The target was the copper chaperone CopZ from an unclassified Desulfotomaculum, possibly one domain of it: MAGQQTISLKVSGMSSMHCRAAVQDALTGIAGVKFAEVNLDQGKATVVFDPEVATVDKMREAIKQSGFEVV

The starting binder was a 124-residue nanobody: QVQLVESGGSLVQPGGSLRLSCAASGRITSDYIIGWFRQAPGKEREFVAAISLGTGRINYADSAKGRFTLSRDNTKNTVYLQMNSLKPDDTAVYYCAAIDRDGDDVDGPVDTYWGQGTQVTVSS

Predicted structure:
Amino acid sequence: MAGQQTISLKVSGMSSMHCRAAVQDALTGIAGVKFAEVNLDQGKATVVFDPEVATVDKMREAIKQSGFEVV
Amino acid sequence: QVQLVESGGSLVQPGGSLRLSCAASGRITSDYIIGWFRQAPGKEREFVAAISLGTGRINYADSAKGRFTLSRDNTKNTVYLQMNSLKPDDTAVYYCAAIDRDGDDVDGPVDTYWGQGTQVTVSS
Repeated sequence: MAGQQTISLKVSGMSSMHCRAAVQDALTGIAGVKFAEVNLDQGKATVVFDPEVATVDKMREAIKQSGFEVV
Repeated sequence: QVQLVESGGSLVQPGGSLRLSCAASGRITSDYIIGWFRQAPGKEREFVAAISLGTGRINYADSAKGRFTLSRDNTKNTVYLQMNSLKPDDTAVYYCAAIDRDGDDVDGPVDTYWGQGTQVTVSS
């Protein structure tokens, strides 16, 4: 009975509140992503998503297109 | 450890309202996301709504937008889900979850603590 999953992604280059918003918006714009929260102090994004619709690779790509790197 | 107790589930008629409570105890910190999920018979558990304890940021599933409202009582470590305009499709066991976003894993599962669930039934 697989359902929604939560994952943490390490994101380099996030140094400000507008960087946080950009990453959160990029992630929440992916079909299947339900919640995304960035922790600037740890450089991590926590993502709640449906693994049958969204993939980690799509999340990495969206972050990369926002101008940041997933490490 | 974090422990969660859901309450407030009941039988209601379509169009009715319910307020669910998720009381958290243990070592709850601002690093947690508190979420509501639901599981209808024969279906997978699905996201309903969540709030970040650190930022207060809230998100709702499309099925909940405009009808459900999250709130919290900071003095009691309790998160509420106010459900209005309930429909038969909202019938499910509603689970509260505490998601530890300060977990150690990267590119992997995040520690999530689940409550026992509370049954909501919307039927005429």

The site lay mostly on the target's strands, along Gln5 to Ser8, Lys34 to Glu37, Asn39, Lys44, Thr46 and Val48, bordered by loops and the helical Gln24 and Thr28. Structures and binding changes alike were computed from predicted interfaces, not measured. Numbering runs sequentially, without an antibody scheme. Each round mutated the incumbent, the best binder so far. That was initially the starting design, which could not be placed confidently on the target, so its residues had no assignable contacts.

The first round put leucine in place of Asn59 in CDR2 and isoleucine in place of Val106 in CDR3. Predicted affinity was lower than the incumbent's. The pose remained uncertain, leaving no contacts to explain why.

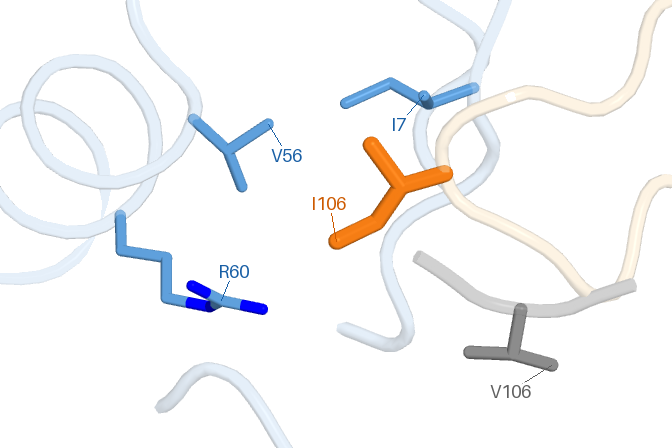
Isoleucine in place of Val106, with the old binder laid onto the new pose near target Ile7, Val56 and Arg60; in close-ups the old side chain is gray, the new one orange and target residues blue. Dashes in these pictures mark polar contacts in a single prediction; the description keeps to bonds found in a majority of the models.

Next came histidine in place of Asp107 in CDR3. Its modelled influence on binding was neutral. The histidine lay against target Leu9, Lys10 and Val71, but these contacts brought no clear advantage, and it was not kept.

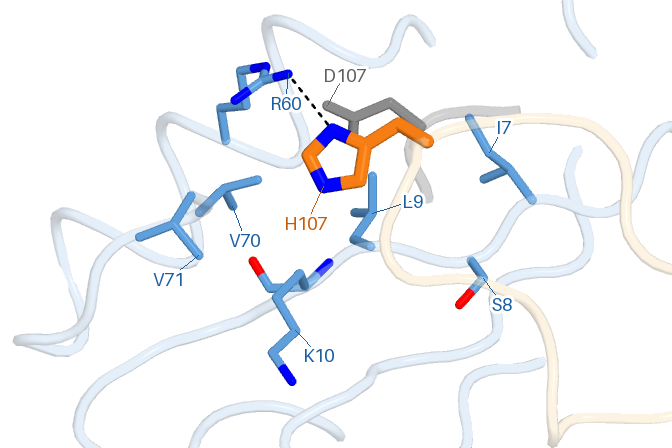
Histidine in place of Asp107, with target Leu9, Lys10 and Val71.

Round three combined arginine in place of Ile33 in CDR1 with leucine in place of Thr112 in CDR3. This form was predicted to grip less tightly. Without a reliable pose, neither mutation could be singled out.

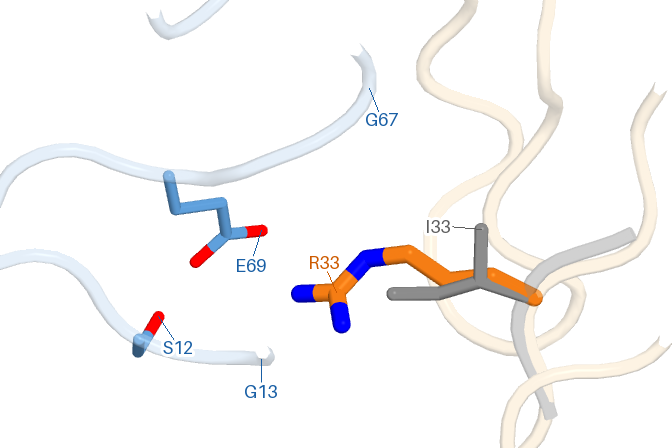
Arginine in place of Ile33, the old binder laid onto the new pose, with target Ser12, Gly13, Gly67 and Glu69.

With serine in place of Val106, binding was expected to stay level. The complex was still unresolved, though the tie suggested that this design gained little from a hydrophobic side chain there. Valine stayed.

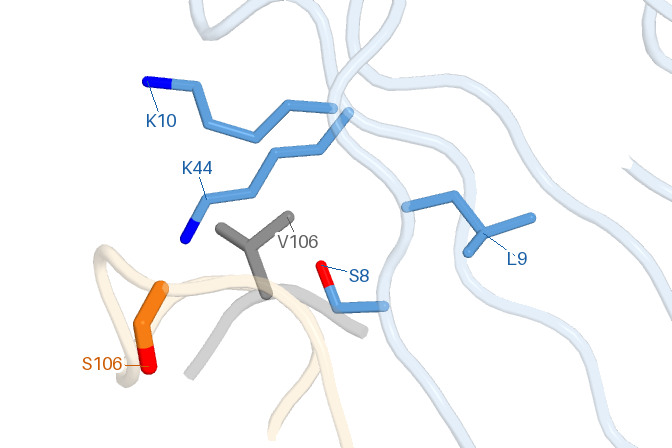
Serine in place of Val106, with target Ser8, Leu9, Lys10 and Lys44.

Round five tried methionine in place of Arg57 in CDR2 and asparagine in place of Pro109 in CDR3. The computed hold loosened. The pair removed both a positive charge and a backbone restraint, but no trustworthy pose showed whether either mattered.

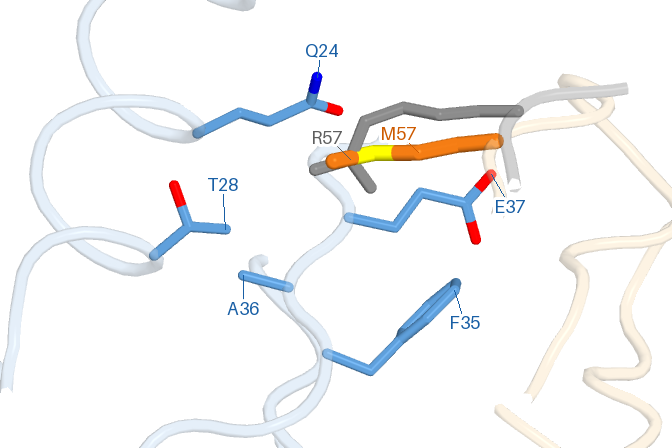
Methionine in place of Arg57, with target Gln24, Phe35, Ala36 and Glu37.

Tryptophan in place of Thr55 in CDR2 followed. Predicted affinity was lower. The pose stayed doubtful, so I could only guess that a bulky ring suited the loop less well than a small hydroxyl-bearing residue.

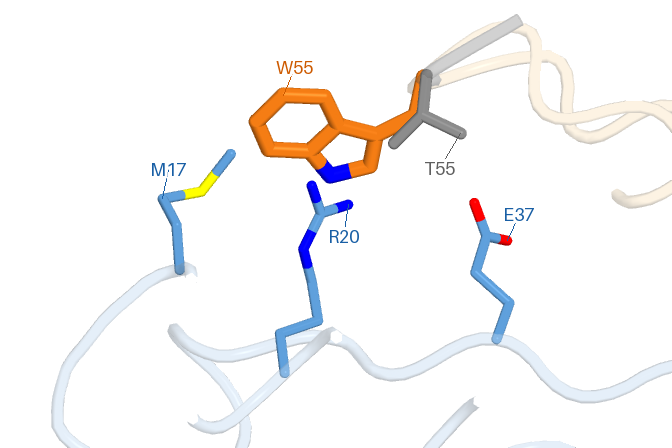
Tryptophan in place of Thr55, with target Met17, Arg20 and Glu37.

Round seven paired valine in place of Ile58 in CDR2 with asparagine in place of Gly108 in CDR3. Together they disfavored binding in the model, with no dependable contacts to account for it.

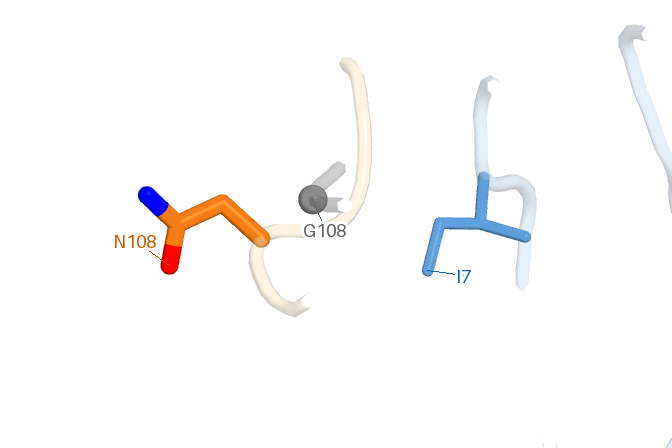
Asparagine in place of Gly108, with target Ile7.

Glutamate in place of Asp105 lengthened an acidic CDR3 side chain. This form was predicted to grip about as tightly. The glutamate only grazed target Ser8, apparently too little to matter, and the starting design remained the incumbent.

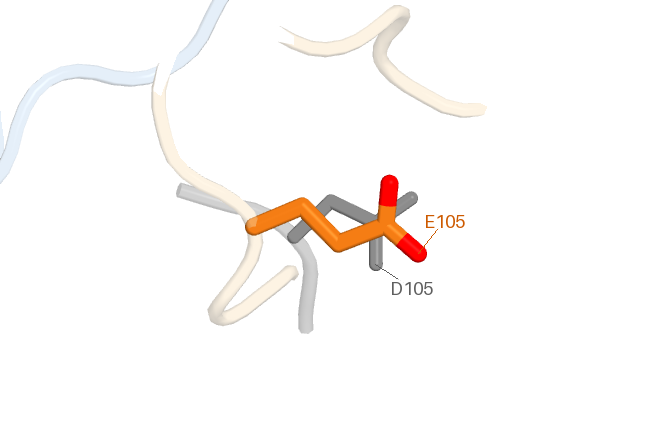
Glutamate in place of Asp105, with no target residue close enough to draw.

Round nine put glutamine in place of Arg101 in CDR3. Binding was expected to increase, and this became the incumbent, now with a defined pose. Gln101 rested against target Thr46 and made a hydrogen bond involving the backbone with target Lys44. A shorter, neutral side chain may have fitted these strands better than arginine, particularly near a lysine.

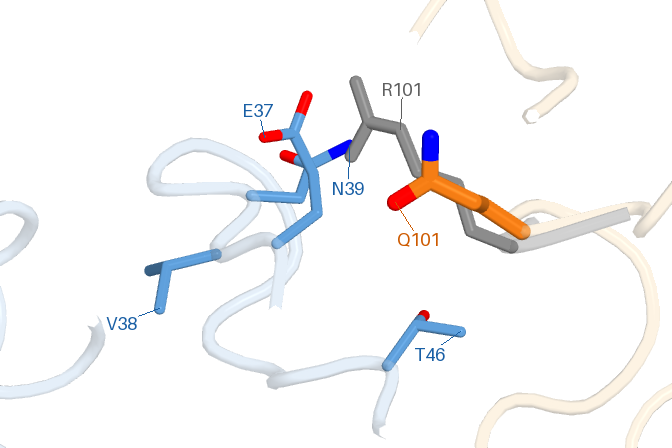
Glutamine in place of Arg101, with target Glu37, Val38, Asn39 and Thr46.

Then came aspartate in place of Gly103 and alanine in place of Val110, both in CDR3. The glycine had brushed target Lys44, while the valine lay along target Thr6, Ile7 and Ser8, pairing its backbone with that of Thr6. The modelled hold loosened. The pose became uncertain again, plausibly because alanine offered the strand less surface, although the aspartate could also have contributed.

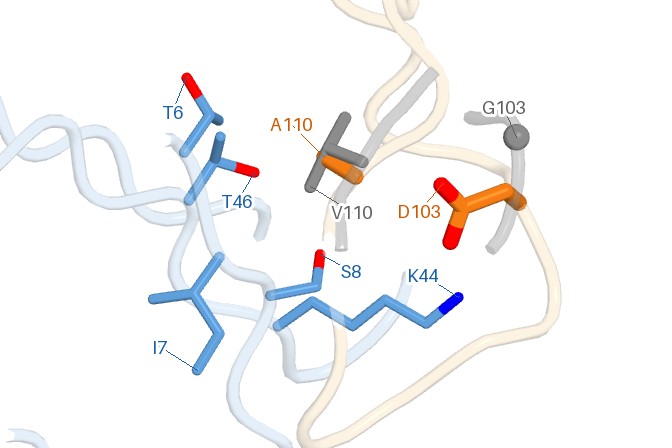
Alanine in place of Val110 and aspartate in place of Gly103, with target Thr6, Ile7, Ser8 and Lys44.

Round eleven introduced tyrosine in place of Ile33, which had leaned on target Phe35, and histidine in place of Gln101, the partner of target Lys44 and Thr46. Predicted affinity was far lower. No convincing pose survived. Rings may have crowded these established contacts, but the two effects could not be separated.

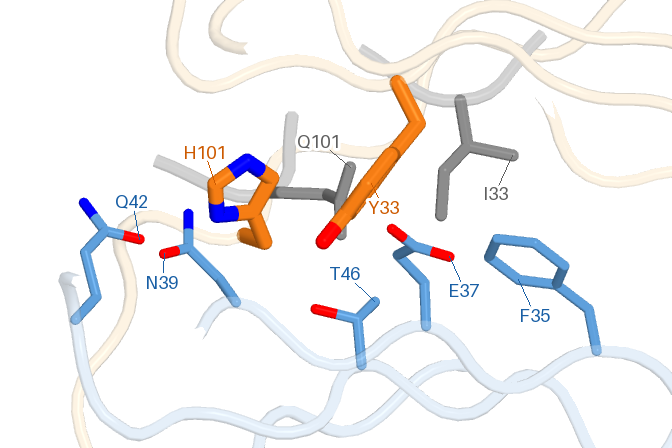
Histidine in place of Gln101 and tyrosine in place of Ile33, with target Phe35, Glu37 and Thr46.

Next were glutamate in place of Ile58, which had skimmed target Phe35, and proline in place of Gly108, whose backbone had bonded to that of target Ser8. The predicted influence was neutral, and the incumbent stood. Neither new residue kept a consistent contact, and the pose shifted. Binder Ile33 and Asn59 engaged target Glu37 as binder Ser52 and Thr55 let go of it. At target Lys34, a salt bridge from binder Glu44 appeared while contact with binder Phe47 disappeared. Gains and losses seemingly balanced.

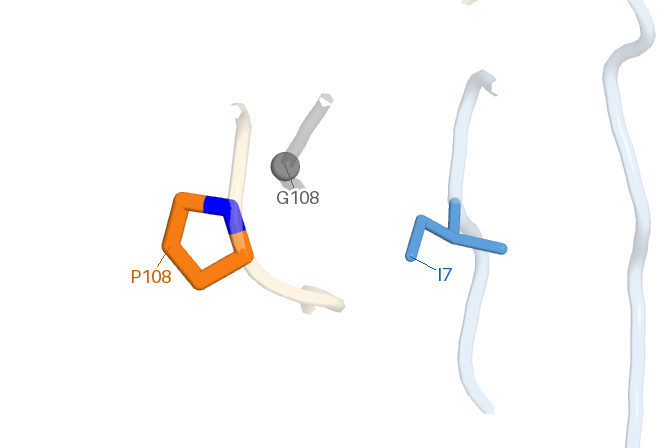
Proline in place of Gly108, with target Ile7.

Round thirteen tested isoleucine in place of Thr55, which had touched and hydrogen-bonded to target Glu37. This form was predicted to grip less tightly. Its pose was unreliable. Isoleucine, like the earlier tryptophan, is larger and lacks a hydroxyl, so the carboxylate probably needed a small donor here.

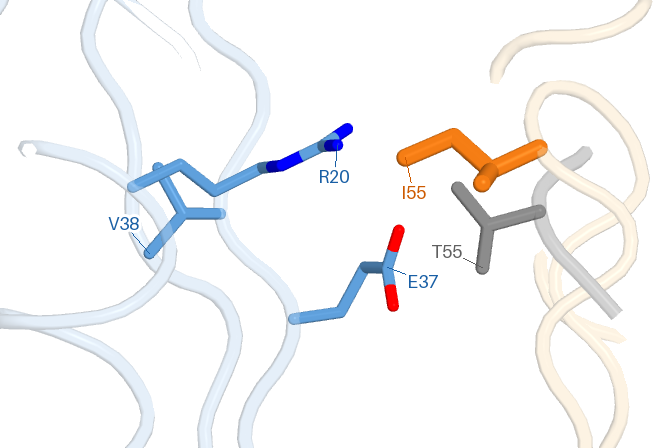
Isoleucine in place of Thr55, with target Arg20, Glu37 and Val38.

Threonine in place of Ile58 revisited the position at the fringe of target Phe35. Binding was expected to increase, and the mutation joined Gln101 in the incumbent. Threonine touched the ring just as lightly, so the contacts did not explain the gain.

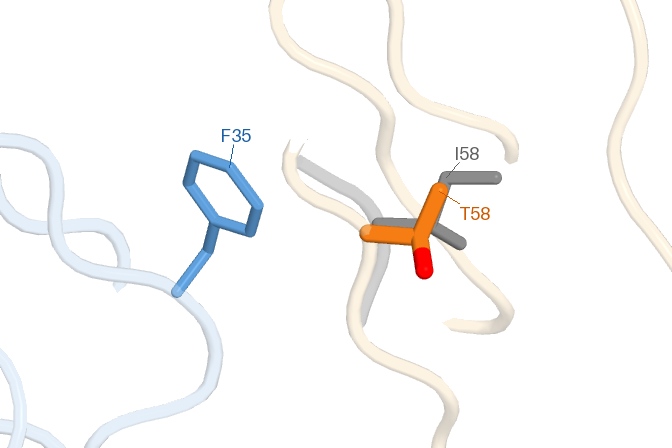
Threonine in place of Ile58, with target Phe35.

Round fifteen put phenylalanine in place of Val110, the residue lying along target Thr6 to Ser8. The computed hold loosened greatly, and the binder could no longer be placed with confidence. Taken with the alanine variant, this suggested a snug fit for valine, whose branched shape also suits strand-like backbone pairing.

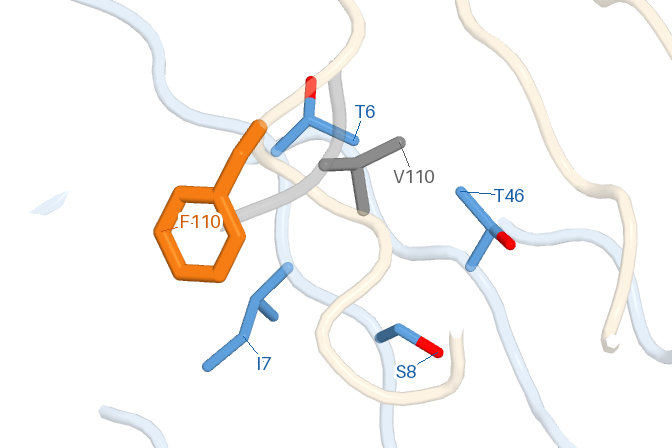
Phenylalanine in place of Val110, the variant laid onto the earlier pose, with target Thr6, Ile7, Ser8 and Thr46.

Round sixteen made two CDR2 mutations: isoleucine in place of Ala50, which had touched target Phe35, and arginine in place of Gly54, which had no stable partner. Predicted affinity was far higher, and both were carried forward. Ile50 reached target Val48 as well as Phe35. Arg54 lay against target Glu37, formed a salt bridge with it, and hydrogen-bonded to the backbone of target Val38. Binder Ser52 also met Phe35, while binder Phe47, Arg57 and Asn59 lost contact with target Gln4, Gln24 and Phe35, respectively. Fuller hydrophobic packing and charge pairing were both plausible causes, but neither was tested alone.

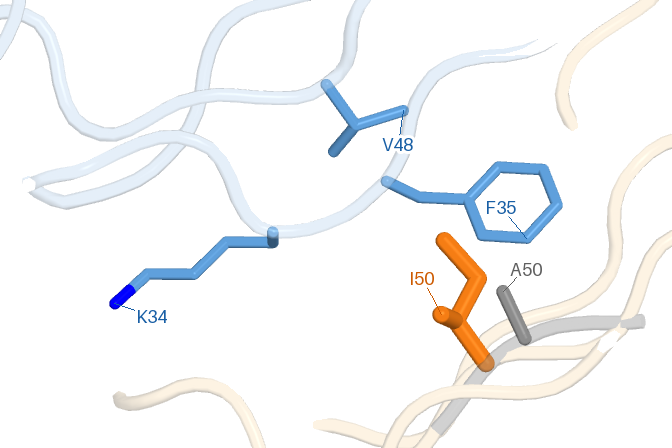
Isoleucine in place of Ala50, with target Lys34, Phe35 and Val48.

Aspartate in place of Asn59 altered a residue that had hydrogen-bonded to the backbone of target Lys34. It disfavored binding in the model. The aspartate made only glancing contact with target Lys34 and Phe35, and the bond was gone. Asparagine's amide can donate to a backbone carbonyl, which neither aspartate nor the first round's leucine can do, and that probably outweighed any attraction to the lysine.

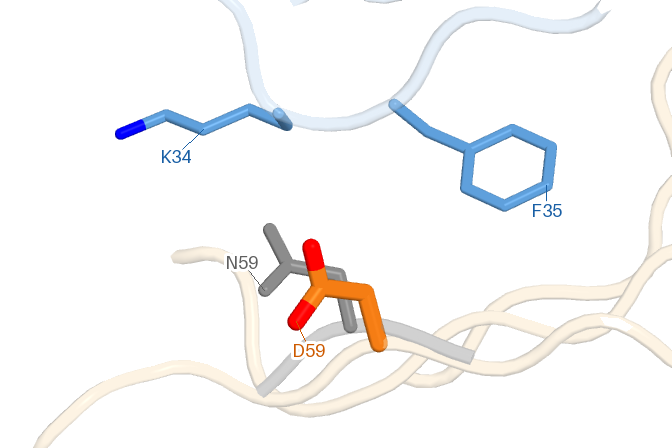
Aspartate in place of Asn59, with target Lys34 and Phe35.

Round eighteen combined proline in place of Val106, which had rested on target Lys10, with glutamine in place of Gly108, the backbone partner of target Ser8. This form was predicted to grip less tightly. Proline kept the lysine contact, but glutamine merely brushed target Thr6 to Ser8, without the backbone bond. That loss may have cost something, although the shifted pose of round twelve had tolerated it, and the new proline may have contributed.

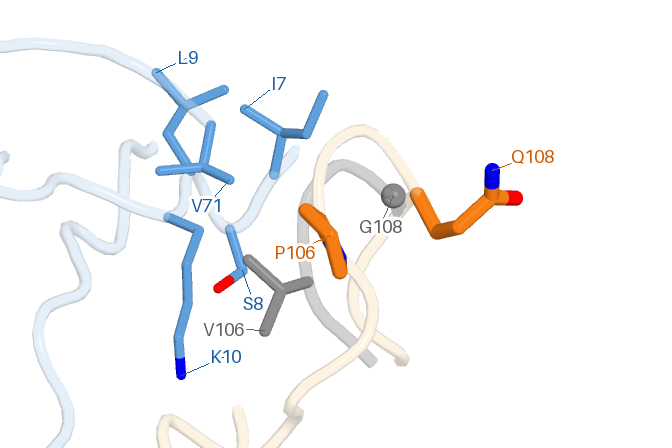
Proline in place of Val106 and glutamine in place of Gly108, with target Ile7, Ser8 and Lys10.

Round nineteen brought serine in place of Thr55, the hydrogen-bond partner of target Glu37, and glutamate in place of Pro109, which had grazed target Thr6 and Ile7. Binding was expected to increase, and both were kept. Serine preserved the bond to Glu37, consistent with a preference for a small hydroxyl, and glutamate settled against target Gln5. Yet hydrogen bonds involving the backbone were lost between binder Arg54, Gly103 and Asp107 and target Val38, Lys44 and Ser8, respectively. The contacts therefore gave no simple explanation, and neither mutation could take sole credit.

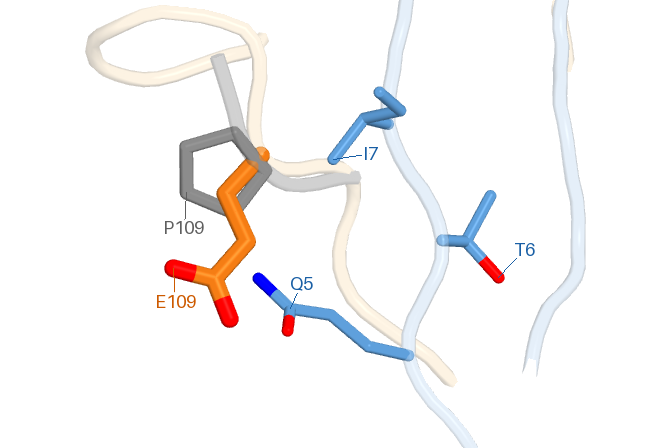
Glutamate in place of Pro109, with target Gln5, Thr6 and Ile7.

That design was the best overall, with a confident modelled interface and predicted binding far stronger than at the start. It carried Ile50, Arg54, Ser55, Thr58, Gln101 and Glu109: QVQLVESGGSLVQPGGSLRLSCAASGRITSDYIIGWFRQAPGKEREFVAIISLRSGRTNYADSAKGRFTLSRDNTKNTVYLQMNSLKPDDTAVYYCAAIDQDGDDVDGEVDTYWGQGTQVTVSS

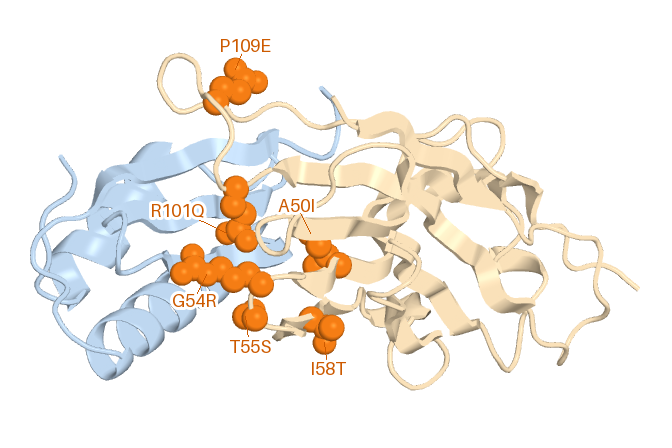
The whole final complex, with the target pale blue, the binder pale orange and side chains differing from the start as orange spheres.

The predictions favored a binder that covered target Phe35 and Val48 with medium-sized aliphatic side chains, here Ile33 against the former and Ile50 against both. Around target Glu37 they favored donors: hydroxyls at binder positions 52 and 55, the amide of Gln101, and a salt bridge from Arg57. Binder Arg54 finished against target Asn39, so its earlier salt bridge was apparently dispensable. The binder's Asn59 and Arg57 also secured the target backbone at Lys34 and Ala36.

Along the target's first strand, the model favored backbone pairing, with binder Gly108 opposite Ser8 and a valine at 110 opposite Thr6. Binder Phe37 and Thr112 met target Gln4 alongside. The clearest things to avoid, on these predictions, were an aromatic ring at binder position 110, large hydrophobic residues at 55, aspartate at 59 and a return to arginine at 101. Alanine at 110 and substitutions at 33 also looked unpromising, though each was tried only alongside another mutation.